# Shaping a minibinder for an OmpR family regulator

The target is a DNA-binding response regulator of the OmpR family from Parvularcula, possibly just one domain of it. Its site combines a largely hydrophobic helix surface with neighbouring loops that carry charged side chains.

Target sequence: MIDPAPTRAADLVLVVEDEPMTAMLLAQAVKDRGLDVVGPHRDANTARAAVEKGGLAAALLDVSLDAGETSAPVADALAAAGVPFAFVTGYGTETAQVVRAHPERLVIPKPVDRETLGILLDELLPAGIGSGA

Starting binder, with 66 residues and three helices: PEAEVQTLEDLFGPEAREKVEAYREAEREFNAYPAGSPENLEALRRLEEFKREFWRRGDEARAARQ

This is the structural model for those sequences.
């Protein structure tokens, strides 16, 4: 078919979470908004590589990852790239060093539901992104 | 489009319902008992087993799509 209609800015949302049910919940919330999921990624290295590829409209990050790793390198890369992001993280990690290093980012404690995540995504994204559904 | 639209049923097949129910029960027990209690630690072990299986199957599914 013909030339597709001009697309809006990137509709890709990175999800970084090592806990399976939460990873699937986050991914589904992104899809519910008509956005595309990058990931979910369980570790910082693969997630950071995804940030470096570019094209992300937003990201949802857990703070603590598998094997004692944190999402700090991913958060730093997102900030440097100007990508809006929020932490969705477990009780007791709201004051972690990575969160304190990014003090203007939203921090949403687990457990969360898809409705709350949808509101969070609306706050992260400019008007019009994710509304093409 | 090969987006990850798959459910746990896609990863675990006919065992998915039982796996999800077992995971949810372990999650409830993990949250219901004091941290470090025997019940809490047993629940944590079950959650870790599920986590390893989830990512292993997910990795295999992604490799199969290349």
């Amino acid at each position: 078919m013909i030339d597709p209609a001009p697309t809006r800015a990137a509709d890709l949302v990175l999800v970084v979470e090592d806990e399976p049910m939460t990873a699937m919940l986050l991914a589904q919330a992104v899809k519910d908004r008509g956005l595309d999921v990058v990931g979910p990624h369980r570790d910082a290295n693969t997630a950071r590589a995804a940030v470096e590829k570019g094209g992300l409209a937003a990201a949802l990050l857990d703070v603590s990852l598998d094997a004692g790793e944190t999402s700090a390198p991913v958060a730093d890369a997102l900030a440097a790239a100007g990508v809006p992001f929020a932490f969705v993280t477990g009780y007791g990690t709201e004051t972690a060093q990575v969160v304190r290093a990014h003090p203007e980012r939203l921090v949403i404690p687990k457990p969360v539901d898809r409705e709350t995540l949808g509101i969070l995504l609306d706050e992260l994204l400019p008007a019009g992104i994710g509304s093409g559904a | 489009p090969e987006a990850e639209v798959q459910t746990l049923e896609d990863l675990f097949g006919p065992e998915a319902r039982e796996k999800v129910e077992a995971y949810r029960e372990a999650e409830r027990e993990f949250n219901a008992y004091p941290a470090g209690s025997p019940e809490n630690l047993e629940a944590l072990r079950r959650l870790e087993e599920f986590k390893r299986e989830f990512w292993r199957r997910g990795d295999e599914a992604r490799a199969a799509r290349q």

Every structure and outcome here comes from computational prediction rather than measurement. Each trial changes the best binder so far, called the parent.

## Around the target's methionines

Trial 1. What does L8M do in the binder's first helix?

Prediction: The effect is neutral, and the parent stays. Leucine and methionine both rest against target Met24, so these similarly sized hydrophobic side chains appear interchangeable here.

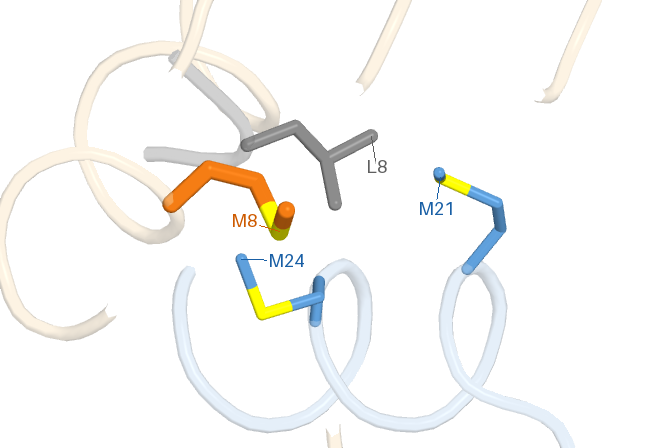
L8M beside target Met21 and Met24, with the old side chain gray, the new one orange and target residues blue. In every panel, a dashed line is a polar contact in that particular model; the text goes by what most predictions agree on, which may be fewer bonds.

Trial 2. Does removing a hydroxyl from the second helix with Y23F matter?

Prediction: The outcome is essentially unchanged, and the change is not kept. The ring still touches target Met21 but loses its hydrogen bond to target Glu19, suggesting that this bond adds little.

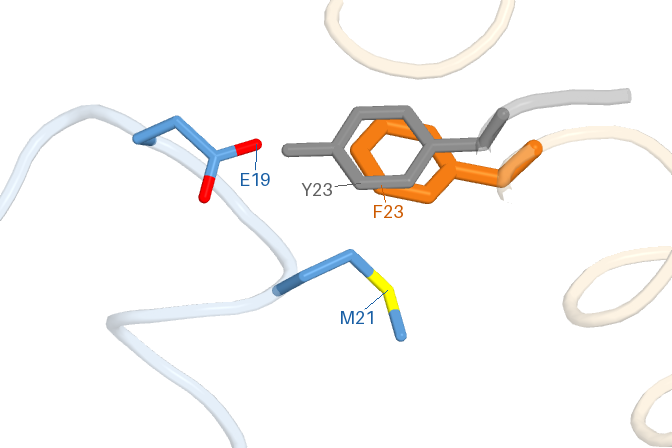
Y23F with target Glu19 and Met21.

Trial 3. How does T7L/L8F fare?

Prediction: The effect is positive, and this becomes the parent. Binder Thr7 only grazes target Met24, whereas leucine lies against both Met24 and Gln28. Binder Phe8 reaches target Pro20 and Met21 as well as Met24. Broader hydrophobic coverage probably helps, though neither change is tested alone.

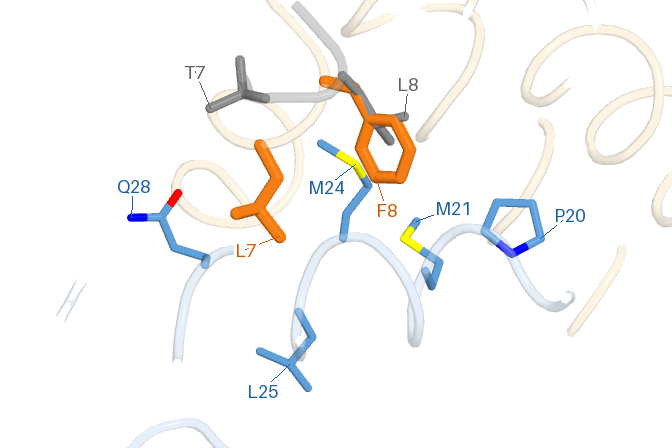
T7L/L8F near target Pro20, Met21, Met24 and Gln28, with the old binder laid onto the new pose.

## The proline patch and the rim

Trial 4. What follows from F50I/F54Y in the third helix?

Prediction: The effect is strongly negative, so the parent stays. Its Phe50 and Phe54 both cover target Pro20, and the latter also meets target Met24. Aromatic faces generally suit proline rings, but the variant cannot be placed reliably, leaving the cause uncertain.

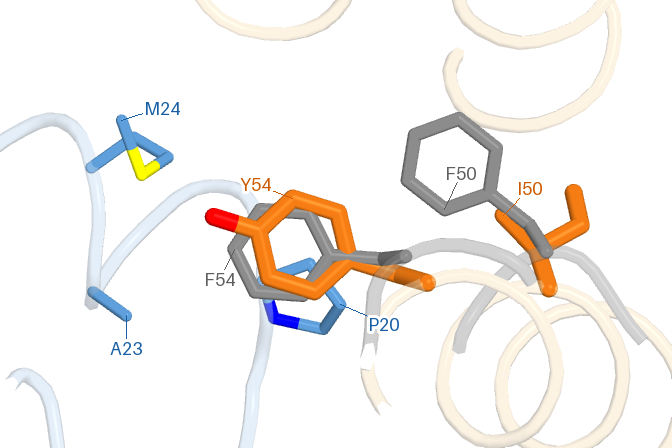
F50I/F54Y beside target Pro20, Ala23 and Met24.

Trial 5. What does a larger side chain, A3Y, do?

Prediction: Its effect is positive, and it is carried forward. Binder Ala3 makes no consistent contact, while tyrosine reaches target Arg114. The added surface against arginine's long side chain plausibly explains the gain.

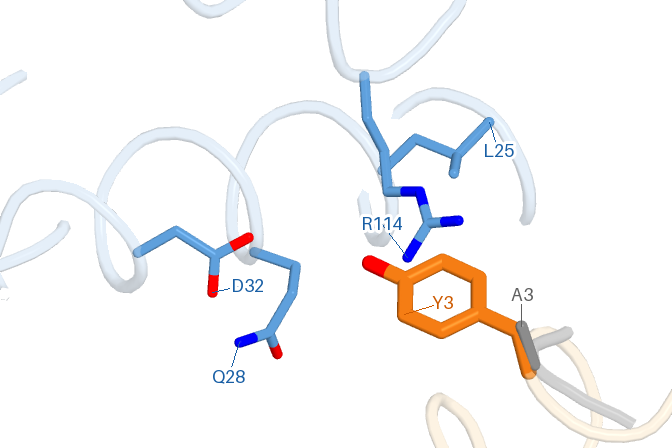
A3Y with target Leu25, Gln28 and Arg114.

Trial 6. How does the design respond to F50I/K51E?

Prediction: A large negative effect rules out the pair. In the parent, Phe50 and Lys51 touch target Pro20, and the lysine forms salt bridges with target Asp18 and Asp66. Glutamate would probably repel those acids, although the variant gives no dependable pose to inspect.

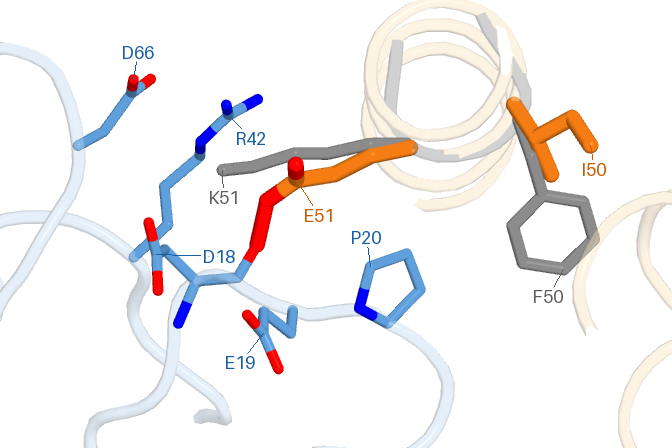
F50I/K51E near target Asp18, Pro20 and Asp66.

Trial 7. What comes of E4L/R24T/F54H, one change in each helix?

Prediction: The effect is negative, and the parent is retained. Binder Leu4 keeps the glutamate's contact with target Met21 and adds Leu25. Binder Thr24 loses the arginine's contact with that methionine, while binder Val20 gains one. Binder His54 holds target Pro20 but releases Met24, so a smaller, more polar ring may contribute to the decline.

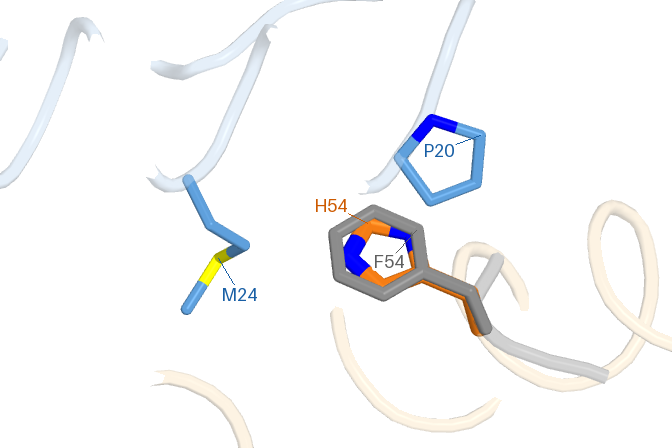
F54H beside target Pro20 and Met24.

Trial 8. What about E4W/F54L?

Prediction: This pair has a strongly negative effect and is dropped. The parent's Glu4 lies against target Met21, and its Phe54 spans target Pro20 and Met24. Without a trustworthy model of the new complex, crowding by tryptophan and loss of the phenyl ring both remain possible causes.

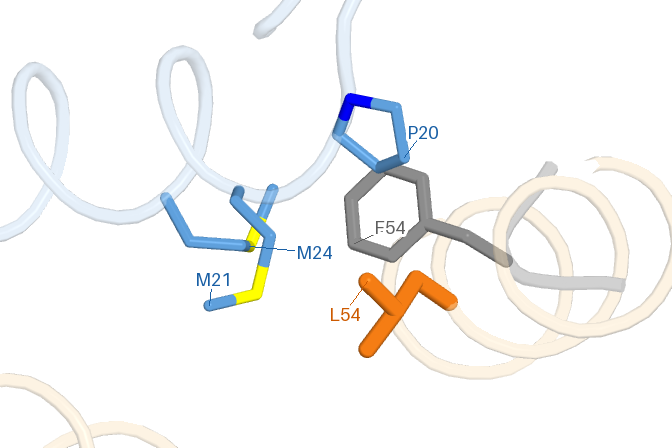
F54L with target Pro20, Met21 and Met24.

Trial 9. Where does L7K/K51A lead?

Prediction: The effect is again strongly negative, leaving the parent in place. Binder Leu7 contacts target Met24, Leu25 and Gln28, an uncharged surface that probably suits lysine poorly. Alanine cannot replace the salt bridges from binder Lys51. Either could matter, as the variant's placement is unresolved.

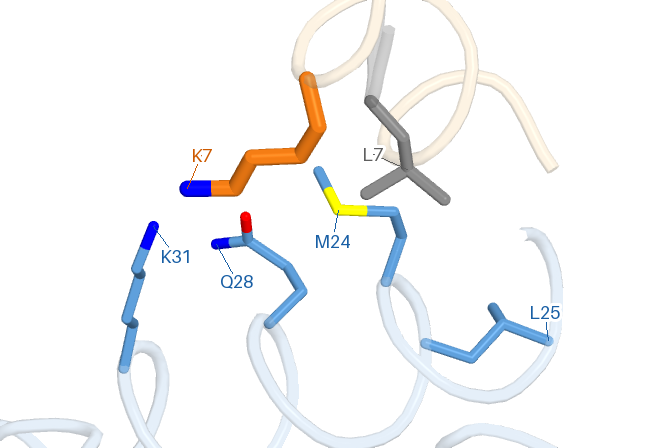
L7K near target Met24, Leu25 and Gln28, with the variant laid onto the parent's pose.

Trial 10. What happens with Y3F/F8N/F54D?

Prediction: The negative effect is large, and nothing is kept. The parent's Tyr3 meets target Arg114, while its Phe8 and Phe54 share target Pro20 and Met24. No reliable pose emerges, but burying asparagine and aspartate against this nonpolar patch is likely costly.

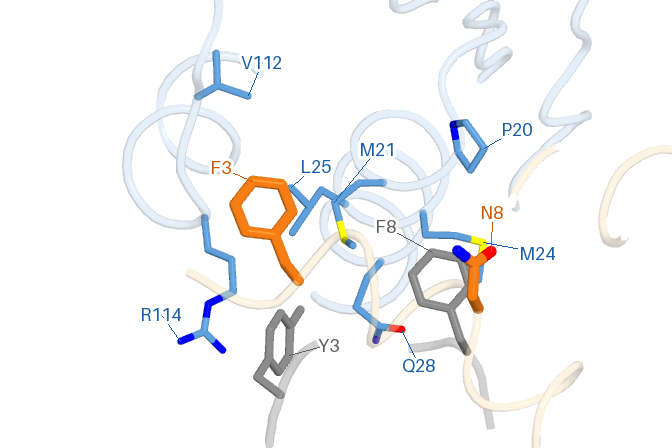
Y3F/F8N near target Pro20, Met21, Met24 and Arg114, with the variant laid onto the parent's pose.

## The target's loops and adjoining helix

Trial 11. How does Y23F/G58Y compare with the parent?

Prediction: The effect is positive, and both changes pass into the parent. Binder Phe23 touches target Glu19 and Met21 without the former hydrogen bond. Where binder Gly58 has no stable contact, tyrosine rests on target Pro40 and hydrogen-bonds to the backbone of Gly39. Because Y23F alone is neutral in an earlier parent, G58Y is the likelier source of the gain.

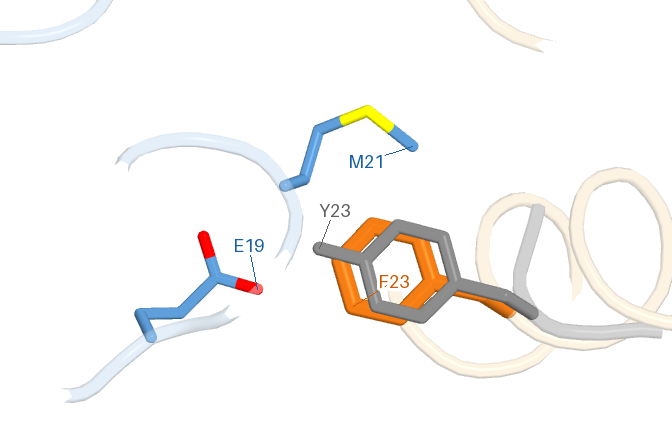
Y23F beside target Glu19 and Met21.

Trial 12. What is the result of L11Y/E49A/A61Y?

Prediction: A positive effect makes this the parent. Unlike the leucine it replaces, binder Tyr11 reaches target Met24, and binder Trp55 gains contacts with target Pro20 and Ala23. Binder positions 49 and 61 make no lasting contact before or after. The extra packing may explain the result, but no single change can be credited.

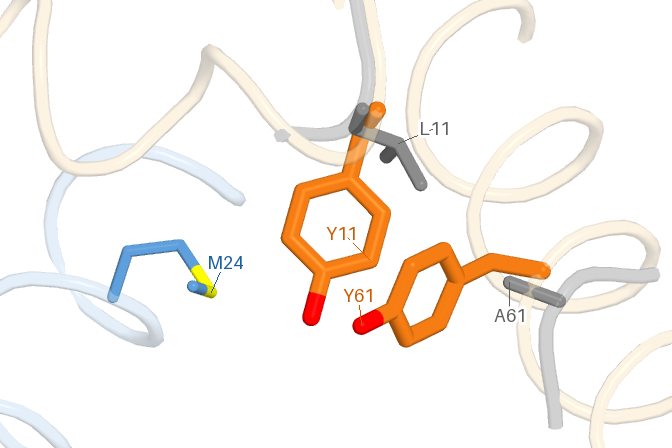
L11Y/A61Y with target Met24.

Trial 13. What does F50L/F54Y do to this parent?

Prediction: The effect is strongly negative, and neither change is adopted. Binder Tyr54 preserves the contacts with target Pro20 and Met24, but binder Leu50 no longer reaches the proline. Binder Phe8 loses it too, although Phe23 gains it. Binder Tyr58 gives up a hydrogen bond to the target's Pro40 backbone, and binder Glu48 approaches the like-charged target Asp66, suggesting an unfavorable shift across the interface.

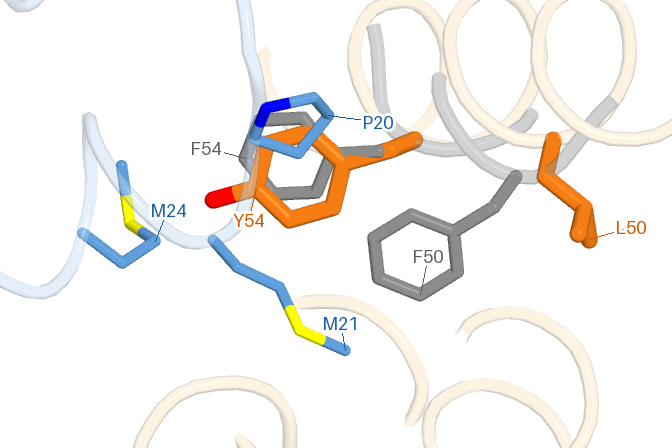
F50L/F54Y near target Pro20, Met21 and Met24.

Trial 14. What if two rings become leucines, in Y3L/F8L?

Prediction: The effect is negative, so the rings stay. Binder position 3, now against target Leu25, keeps that contact and adds target Arg114. Binder Leu8 retains target Met21 but loses Pro20 and Met24. Elsewhere, binder Arg24 leaves target Met21 and binder Tyr58 picks up target Met24. Reduced coverage from position 8 is a plausible cause.

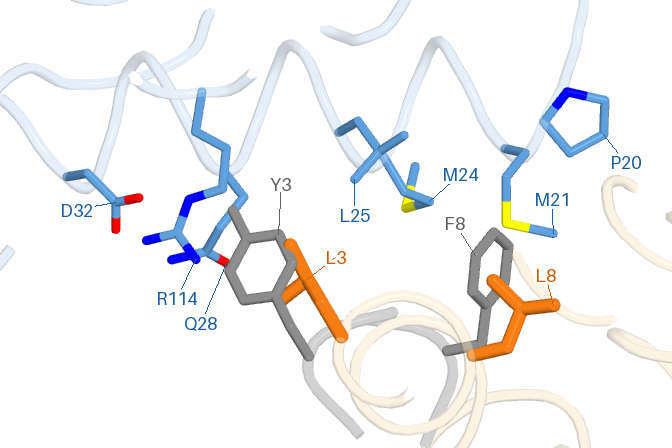
Y3L/F8L with target Pro20, Met21, Met24, Leu25 and Arg114.

Trial 15. How does K51Y/W55F turn out?

Prediction: Its effect is strongly negative, and the parent stands. Tyrosine cannot reproduce binder Lys51's salt bridges to target Asp18 and Asp66. Phenylalanine lacks the ring NH that lets binder Trp55 hydrogen-bond to the target's Asp18 backbone. These losses are inferred from chemistry, since the variant's position is uncertain.

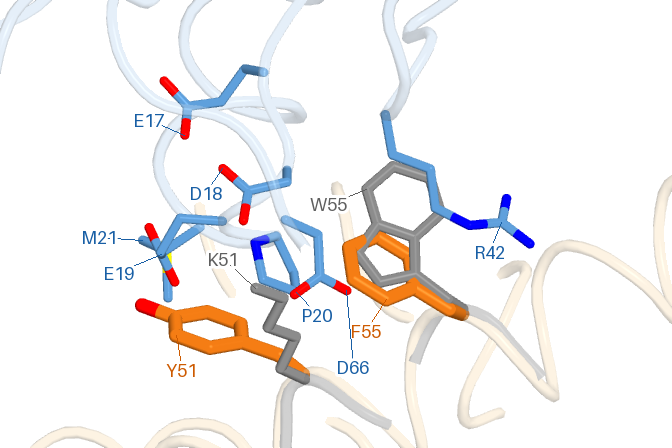
K51Y/W55F near target Asp18, Pro20, Arg42 and Asp66, with the variant laid onto the parent's pose.

## The hydrophobic centre

Trial 16. What does Y3Q/F8M/F54L bring?

Prediction: The set has a large negative effect and is discarded. Binder Gln3 merely brushes target Leu25 and its surroundings, and binder Met8 loses target Pro20. Binder Leu54 adds target Met21, but binder Phe50 moves from target Pro20 to Met21, and binder Lys51 loses its packing against target Asp18. New methionine contacts apparently cannot offset poorer coverage of the proline.

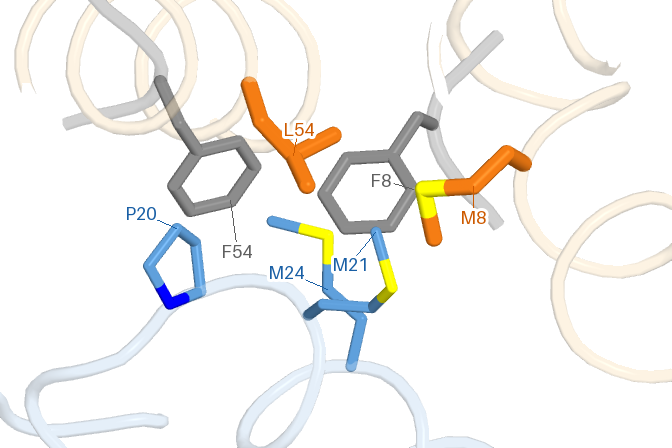
F8M/F54L beside target Pro20, Met21 and Met24.

Trial 17. Does R24Q/F54L make a difference?

Prediction: The effect is strongly negative, and the parent remains. Binder Gln24 loses target Met21, as does binder Glu4, while binder Leu54 trades target Met24 for Met21. Binder Tyr58 gains target Met24, but the binder's Phe8 and Phe50 both leave target Pro20. The ring at position 54 may therefore help seat its neighbours.

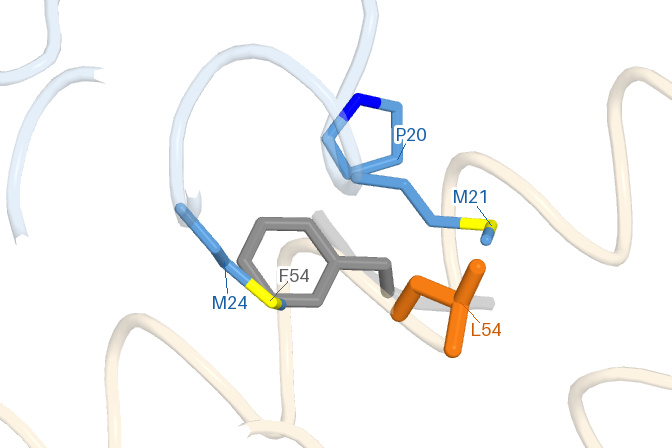
F54L near target Pro20, Met21 and Met24.

Trial 18. How do the three leucines of F8L/Y11L/V20L perform?

Prediction: Their effect is strongly negative, and they are not kept. Binder Leu8 retains only target Met24, which binder Leu11 no longer reaches. Binder position 20 still just skims target Met21. The binder's Tyr3 and Leu7 also lose target Leu25, suggesting that the first helix sits less snugly without the two rings.

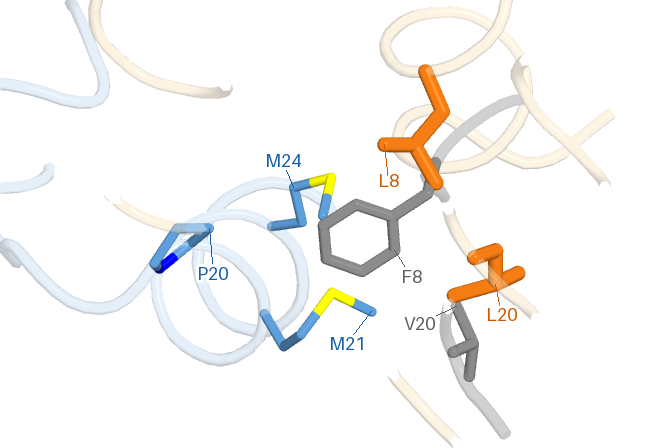
F8L/V20L with target Pro20, Met21 and Met24.

## What the target wants

The best design comes from trial 12 and carries A3Y/T7L/L8F/L11Y/Y23F/E49A/G58Y/A61Y. It is predicted to be far better than the start, with a confidently modelled interface.

Final sequence: PEYEVQLFEDYFGPEAREKVEAFREAEREFNAYPAGSPENLEALRRLEAFKREFWRRYDEYRAARQ

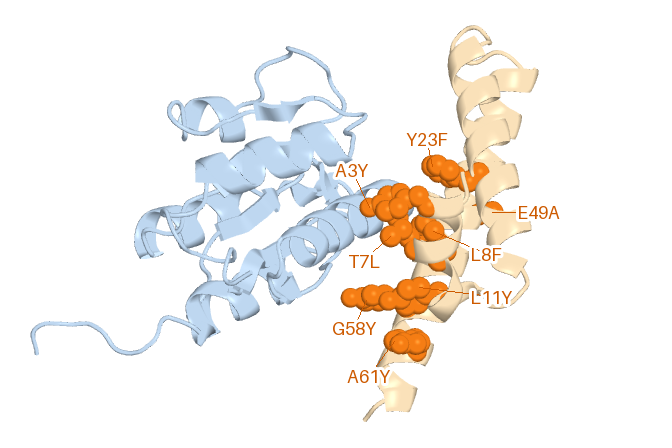
The final complex, with the target pale blue, the binder pale orange and side chains that differ from the start as orange spheres.

The predictions favor phenylalanines at binder positions 8, 50 and 54, together covering target Pro20, Met21 and Met24. The binder's Tyr3, Leu7 and Tyr11 extend this packing along the target helix, while position 23 accepts either phenylalanine or tyrosine.

Beside this patch, they favor matched charges and backbone hydrogen bonds. Binder Lys51 pairs with target Asp18 and Asp66, binder Trp55 bonds to the backbone of target Asp18, and binder Tyr58 to that of target Gly39 and Pro40. Binder Asp59 pairs with target Arg42, though it is never varied.

The predictions disfavor smaller or more polar replacements for the central phenylalanines, and loss of the positive charge at binder position 51. These warnings come from combined changes, so the overall pattern is firmer than the contribution of any one residue.